Biochemist: The target is a co-chaperone DjlA N-terminal domain-containing protein from Kordiimonadales, with this sequence: MSLSVVEDATLKTLAVMTHADTNIRQVEVEKVQEIMKEELGVEVTSAEVRVAARYEFIEDRAIGKFLKSVVKKLSDDDKRLIMRSLIKVVKADDRTAEGEGQMFNEVAAALGLTPADIISL

The starting design is a 64-residue minibinder: QEYNLLQVAFEGMKLGAEDAEEFVEKFSEKHGEYLKNNPEFKKYLKENADEVWEMAKKLRKLFQ

Structure prediction before any mutation:
Amino acid sequence: MSLSVVEDATLKTLAVMTHADTNIRQVEVEKVQEIMKEELGVEVTSAEVRVAARYEFIEDRAIGKFLKSVVKKLSDDDKRLIMRSLIKVVKADDRTAEGEGQMFNEVAAALGLTPADIISL
Amino acid sequence: QEYNLLQVAFEGMKLGAEDAEEFVEKFSEKHGEYLKNNPEFKKYLKENADEVWEMAKKLRKLFQ
Repeated sequence: MSLSVVEDATLKTLAVMTHADTNIRQVEVEKVQEIMKEELGVEVTSAEVRVAARYEFIEDRAIGKFLKSVVKKLSDDDKRLIMRSLIKVVKADDRTAEGEGQMFNEVAAALGLTPADIISL
Repeated sequence: QEYNLLQVAFEGMKLGAEDAEEFVEKFSEKHGEYLKNNPEFKKYLKENADEVWEMAKKLRKLFQ
């Protein structure tokens, strides 16, 4: 199954965010699946989520670098969708926020979004 | 500089502060090692506490 650019970017961003400090738990995999269906109407498998969660580890690449490489293919609505989806993952996350703020900022920066853009979501 | 504002506001929205002074105090307590390693950011935070606090409040609403 082939995901569109916005679907792939969203999946990677959500999965990497929830995996920021530990291995991804099944409840976190399920949250990512739920958000992908709610926001994009796409059903992704648990395996696809787990692979996406390991993107930076396996590929030795930061999520921000990946997003910068595809940002010109994303509309303003796509970028807002990614950020709204990311907020949903963060709201569901009961772990420490130690890495989350840096990663949230990295994603926003890679998408070219200002703080004003974020608070207007 | 704008990205530093967003990062600080994001991390700080979870601190339970009631004003800008308390926000800076709690942020400094929790993230002291980060501030040691980033002295220009530490200065920015102290000089712009009200702006950072207002952003943190807006983010807190967004995450509610």

Where does it sit?

Structural biologist: Its first and third helices cover a largely helical site, where the target's hydrophobic Val90, Phe104, Ile118 and Ile119 lie near polar side chains. All structures and binding changes here are computed, not measured. Each candidate is compared with the baseline, the best design so far.

Biochemist: What about binder Leu5 to Lys? The leucine has no consistent target contact.

Structural biologist: Predicted affinity falls, and the binder cannot be placed reliably. Direct contacts don't explain why.

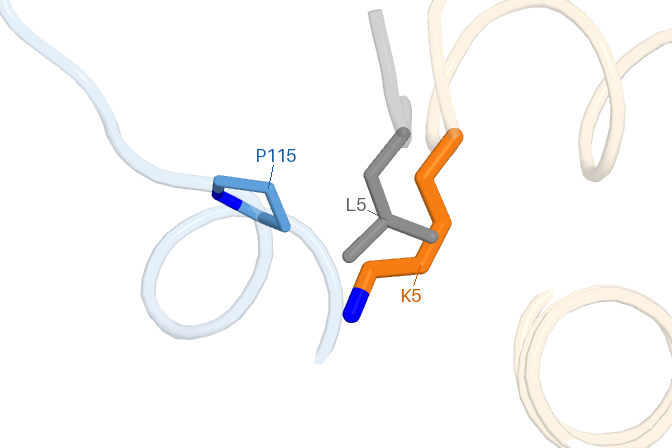
Binder Leu5 to Lys near target Pro115, with the old side chain gray, the new one orange and target residues blue. Only one of the repeated predictions is pictured each time, with dashes for its possible hydrogen bonds; the text follows the consensus of the predictions, so the two can differ.

Biochemist: And binder Glu11 to Ile? The glutamate touches target Gly101 and hydrogen-bonds to its backbone.

Structural biologist: Predicted affinity rises sharply, making this the baseline. Ile11 rests against target Ala97 and Glu98, while binder Tyr3 gains contacts with target Asn105, Ala108 and Leu113. Replacing negative charge with nonpolar surface probably suits this acidic neighborhood.

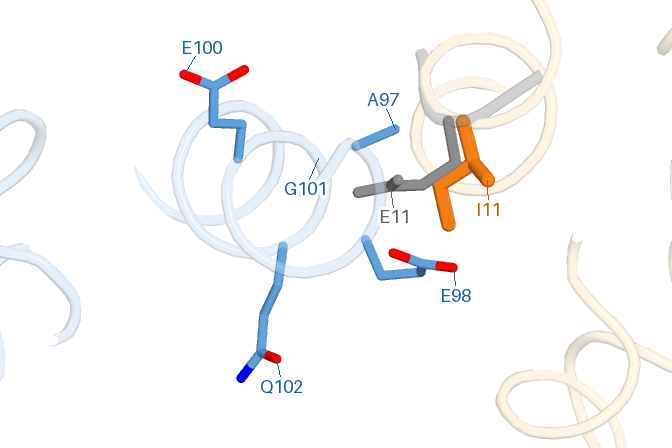
Binder Glu11 to Ile near target Ala97, Glu98 and Gly101.

Biochemist: Take binder Tyr3 to Met with Tyr34 to Phe. Tyr3 touches target Asn105, Ala108 and Ala109 and hydrogen-bonds to Leu113's backbone; Tyr34 touches target Glu98.

Structural biologist: The pair is predicted to be beneficial, and both are kept. Met3 retains packing against Asn105 and Ala109, Phe34 stays on Glu98, and binder Gln7 gains target Gly101. Both hydroxyls seem dispensable, but neither mutation can be credited alone.

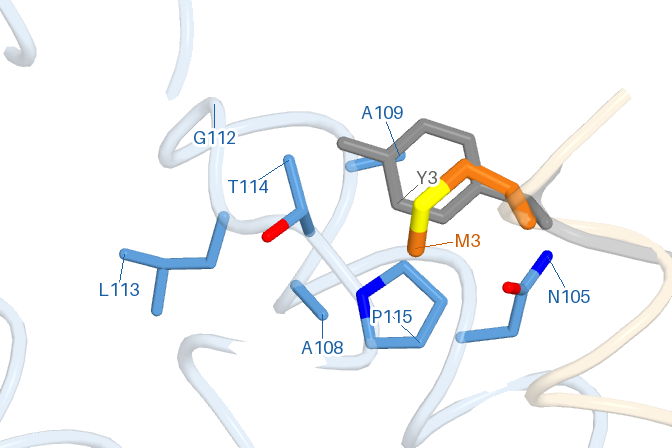
Binder Tyr3 to Met near target Asn105, Ala109 and Leu113.

Biochemist: Binder Leu5 now touches target Pro115. What does Leu5 to Ser do?

Structural biologist: It is expected to reduce affinity. Serine only grazes the proline, and probably offers less hydrophobic surface and less support for the helix.

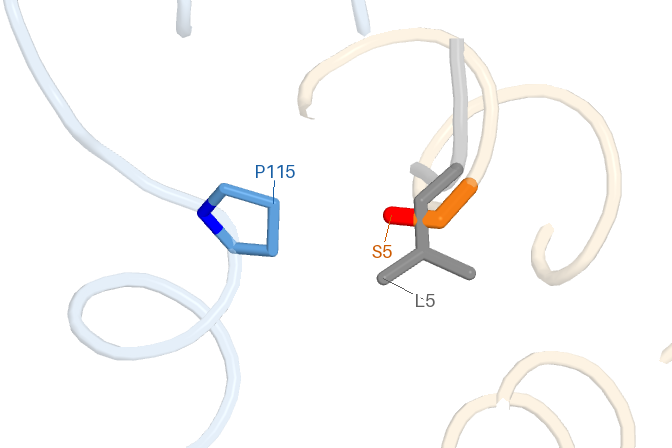
Binder Leu5 to Ser near target Pro115.

Biochemist: Binder His31 hydrogen-bonds to target Glu98. How does His31 to Ile fare?

Structural biologist: Predicted affinity decreases greatly. Isoleucine hardly reaches Glu98, and binder Met3 loses its packing against target Asn105. The missing hydrogen bond is a likely cause.

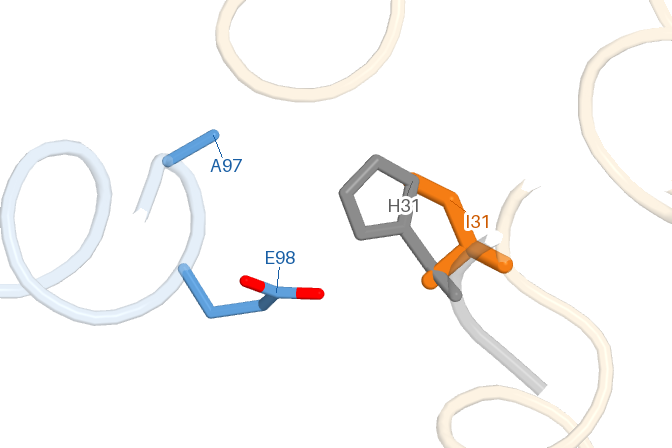
Binder His31 to Ile near target Ala97 and Glu98.

Biochemist: Consider binder Leu6 to Phe with Phe10 to Leu. Leu6 touches target Phe104 and Ile118; Phe10 covers target Val90, Glu100, Gly101 and Phe104.

Structural biologist: The swap is predicted to be strongly deleterious. Phe6 adds target Asn105 and Pro115, but Leu10 loses Val90 and Glu100. The ring may be more useful at position 10, though the two effects aren't separated.

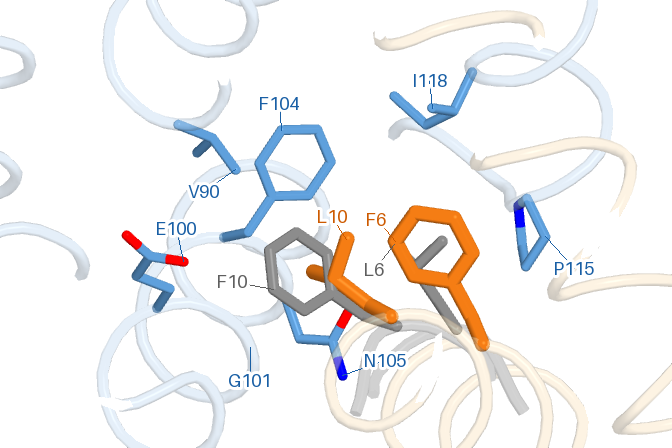
Binder Leu6 to Phe and Phe10 to Leu near target Val90, Phe104 and Ile118.

Biochemist: What about binder Phe34 to Asn, where the ring lies against target Glu98?

Structural biologist: Predicted affinity falls steeply. Asn34 keeps that contact and adds a hydrogen bond to Glu98, which apparently cannot replace a broad aromatic surface.

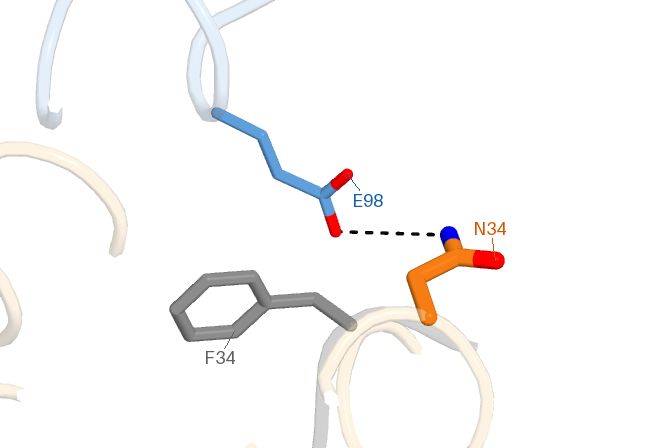
Binder Phe34 to Asn near target Glu98.

Biochemist: Binder Gln7 touches target Gly101, Gln102 and Asn105. And Gln7 to Phe?

Structural biologist: This candidate is predicted to boost binding and becomes the baseline. Phe7 covers Gly101 and Gln102, where glycine's lack of a side chain may leave room for a ring. Elsewhere, binder Lys14 gains target Ala92 and a hydrogen bond to Lys91's backbone, and binder Lys30 meets target Asp94. These loop contacts may contribute too.

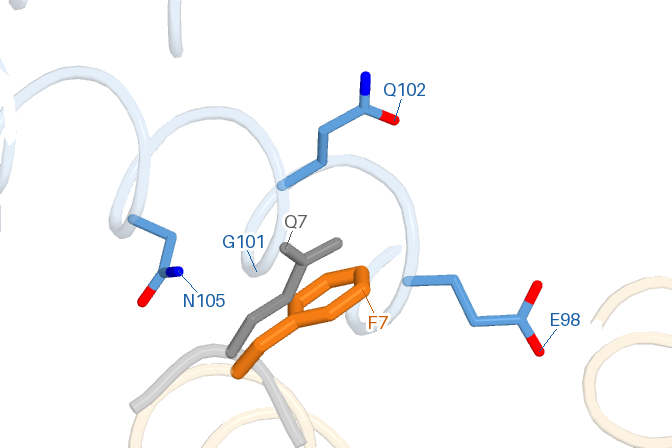
Binder Gln7 to Phe near target Gly101, Gln102 and Asn105.

Biochemist: What of binder Leu62 to Ile? The leucine nestles among target Ile87, Ile118 and Leu121.

Structural biologist: Predicted affinity decreases. Ile62 keeps Ile87 but trades the others for target Ile119, and the new loop contacts disappear. Branching nearer the backbone probably fits less well.

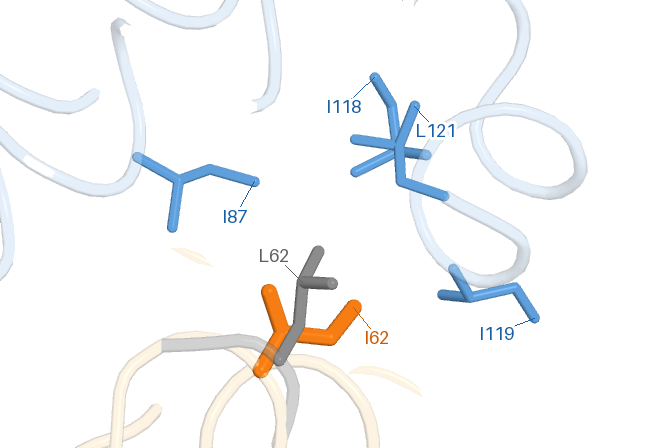
Binder Leu62 to Ile near target Ile87, Ile118, Ile119 and Leu121.

Biochemist: Binder Leu6 now touches target Phe104, Asn105 and Ile118. What happens with Leu6 to Tyr?

Structural biologist: It is expected to reduce affinity substantially. No dependable binding arrangement emerges, so I can only suggest that a bulky, polar-tipped ring suits this patch poorly.

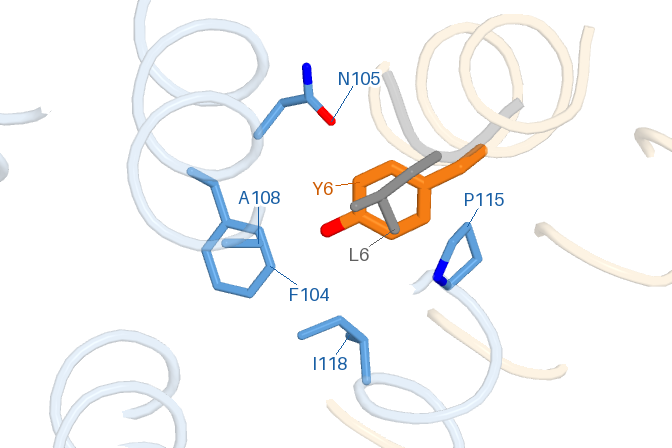
Binder Leu6 to Tyr near target Phe104, Asn105 and Ile118.

Biochemist: Suppose that same Leu6 goes to Val, together with binder Phe7 to Leu, where the ring covers target Gly101 and Gln102?

Structural biologist: Together they are predicted to diminish binding. Val6 trades target Asn105 for Pro115 and Leu7 adds Asn105, but the new loop contacts go. Smaller side chains may seat the helix differently; either mutation could be responsible.

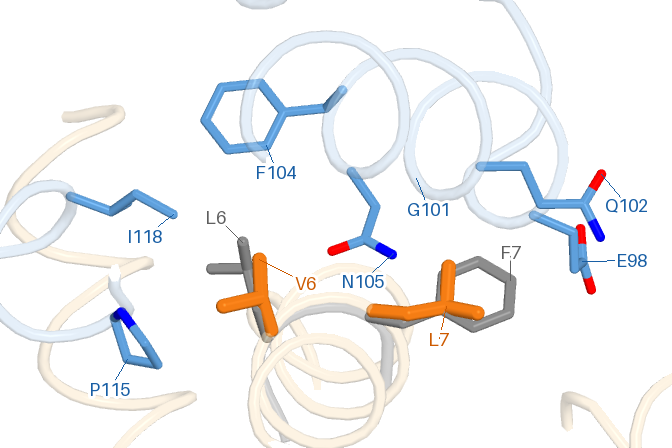
Binder Leu6 to Val and Phe7 to Leu near target Gly101, Gln102 and Phe104.

Biochemist: Binder Leu59 only brushes target Ile118 and Ile119. How about Leu59 to Ile?

Structural biologist: Predicted affinity falls sharply. Ile59 sits more firmly against both, yet binder Lys14 and Lys30 lose loop contacts. Closer local packing may come at the cost of the wider fit.

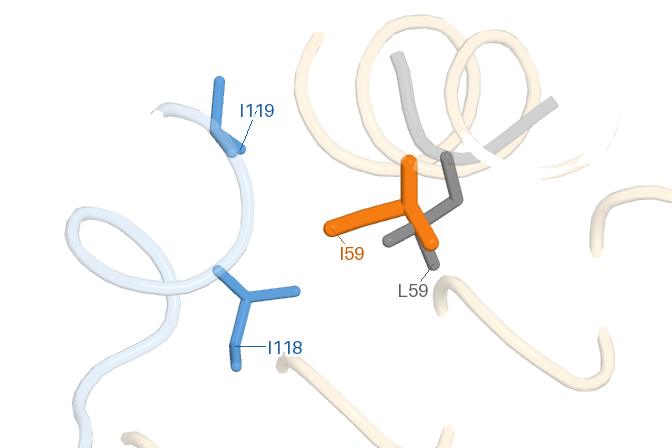
Binder Leu59 to Ile near target Ile118 and Ile119.

Biochemist: And binder His31 to Arg with Lys58 to Phe? His31 touches target Asp94 and hydrogen-bonds to Glu98; Lys58 touches target Ile119.

Structural biologist: That combination is predicted to be highly deleterious, and the binder's placement becomes uncertain. Arginine may be too long for histidine's spot, but its effect isn't isolated.

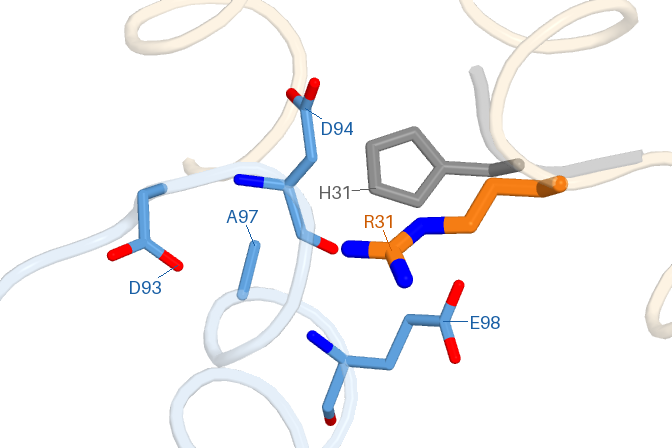
Binder His31 to Arg, laid onto the baseline's pose, near target Asp94 and Glu98.

Biochemist: What about binder Lys58 to Tyr alone, at that contact with target Ile119?

Structural biologist: Predicted affinity decreases. Tyrosine still touches Ile119, so the contacts offer no explanation.

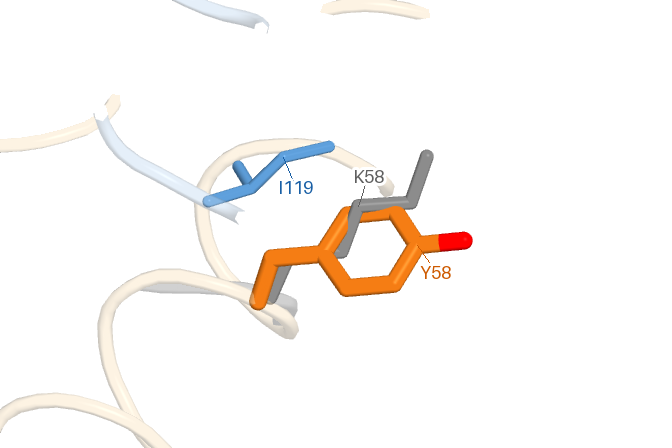
Binder Lys58 to Tyr near target Ile119.

Biochemist: And binder Leu6 to Ala, where leucine meets target Phe104, Asn105 and Ile118?

Structural biologist: It is predicted to diminish binding greatly, with no trustworthy model of the complex. A methyl group is probably too small to fill leucine's place.

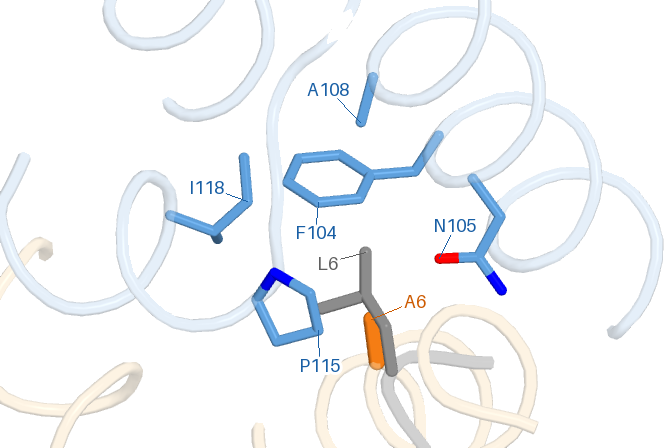
Binder Leu6 to Ala near target Phe104, Asn105 and Ile118.

Biochemist: How does binder Phe34 to His fare, changing the ring that touches target Glu98?

Structural biologist: Predicted affinity falls. His34 touches and hydrogen-bonds to Glu98, but binder Glu2 loses target Pro115 and binder Met3 loses target Asn105. As with asparagine, a polar bond seems worth less here than nonpolar packing.

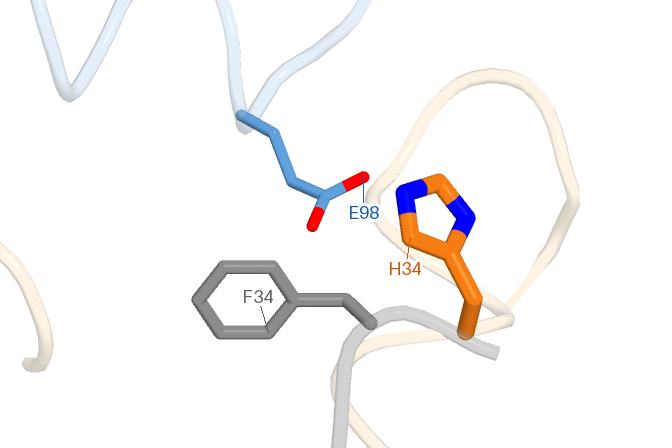
Binder Phe34 to His near target Glu98.

Biochemist: Binder Phe10 covers target Val90, Glu100, Gly101 and Phe104. What does Phe10 to Trp do?

Structural biologist: It is expected to reduce affinity sharply. Tryptophan keeps those partners and adds target Thr96, but binder Lys14 and Lys30 lose loop contacts. The larger ring may push the binder off that loop.

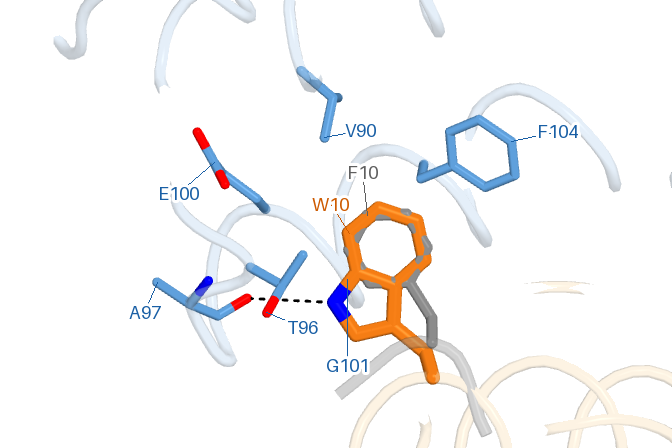
Binder Phe10 to Trp near target Val90, Thr96 and Phe104.

Biochemist: With Phe7 present, what about binder Leu6 to Phe plus Phe10 to Leu? Both original residues touch target Phe104.

Structural biologist: Again, predicted affinity decreases greatly. Phe6 adds target Pro115, Leu10 loses target Val90 and Glu100, and binder Lys14 switches backbone partners. Extra bulk at position 6 apparently cannot make up for less at position 10.

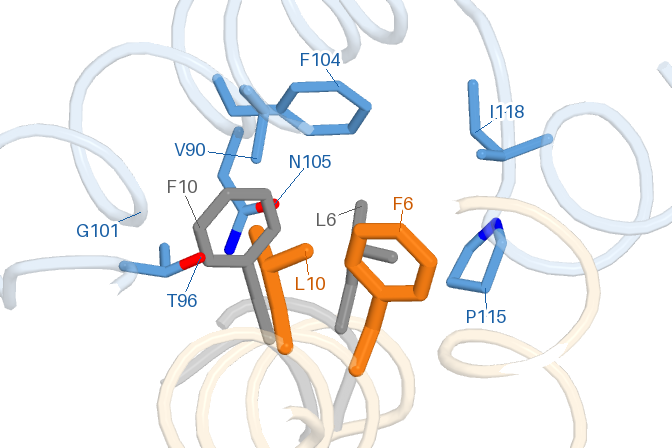
Binder Leu6 to Phe and Phe10 to Leu near target Val90, Phe104 and Pro115.

Biochemist: Which candidate is best overall?

Structural biologist: The one carrying Tyr3 to Met, Gln7 to Phe, Glu11 to Ile and Tyr34 to Phe. Predicted affinity rises greatly over the start, and its interface is modelled with confidence. Its sequence is: QEMNLLFVAFIGMKLGAEDAEEFVEKFSEKHGEFLKNNPEFKKYLKENADEVWEMAKKLRKLFQ

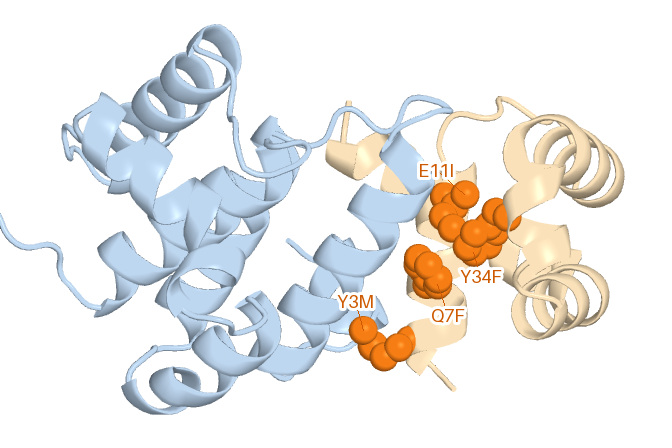
The final complex, with the target pale blue, the binder pale orange and side chains that differ from the start as orange spheres.

Biochemist: So what does this target want from a binder?

Structural biologist: The predictions favor a nonpolar face on the first helix: Leu6 and Phe10 around target Phe104, Phe7 over target Gly101, and Ile11 beside target Glu98. On the second helix, they favor hydrogen-bonding His31 and nonpolar, aromatic Phe34 against that same glutamate. Binder Leu62 and Phe63 cover the hydrophobic patch around target Ile87, while binder Lys14 and Lys30 hold the target's loop from Lys91 to Asp94.

In the binder, the predictions argue against glutamate at position 11, polar replacements at 5 or 34, resizing 6 or 10, tyrosine at 58, and isoleucine at 31, 59 or 62. They favor preserving the fit of the whole interface over adding a local contact.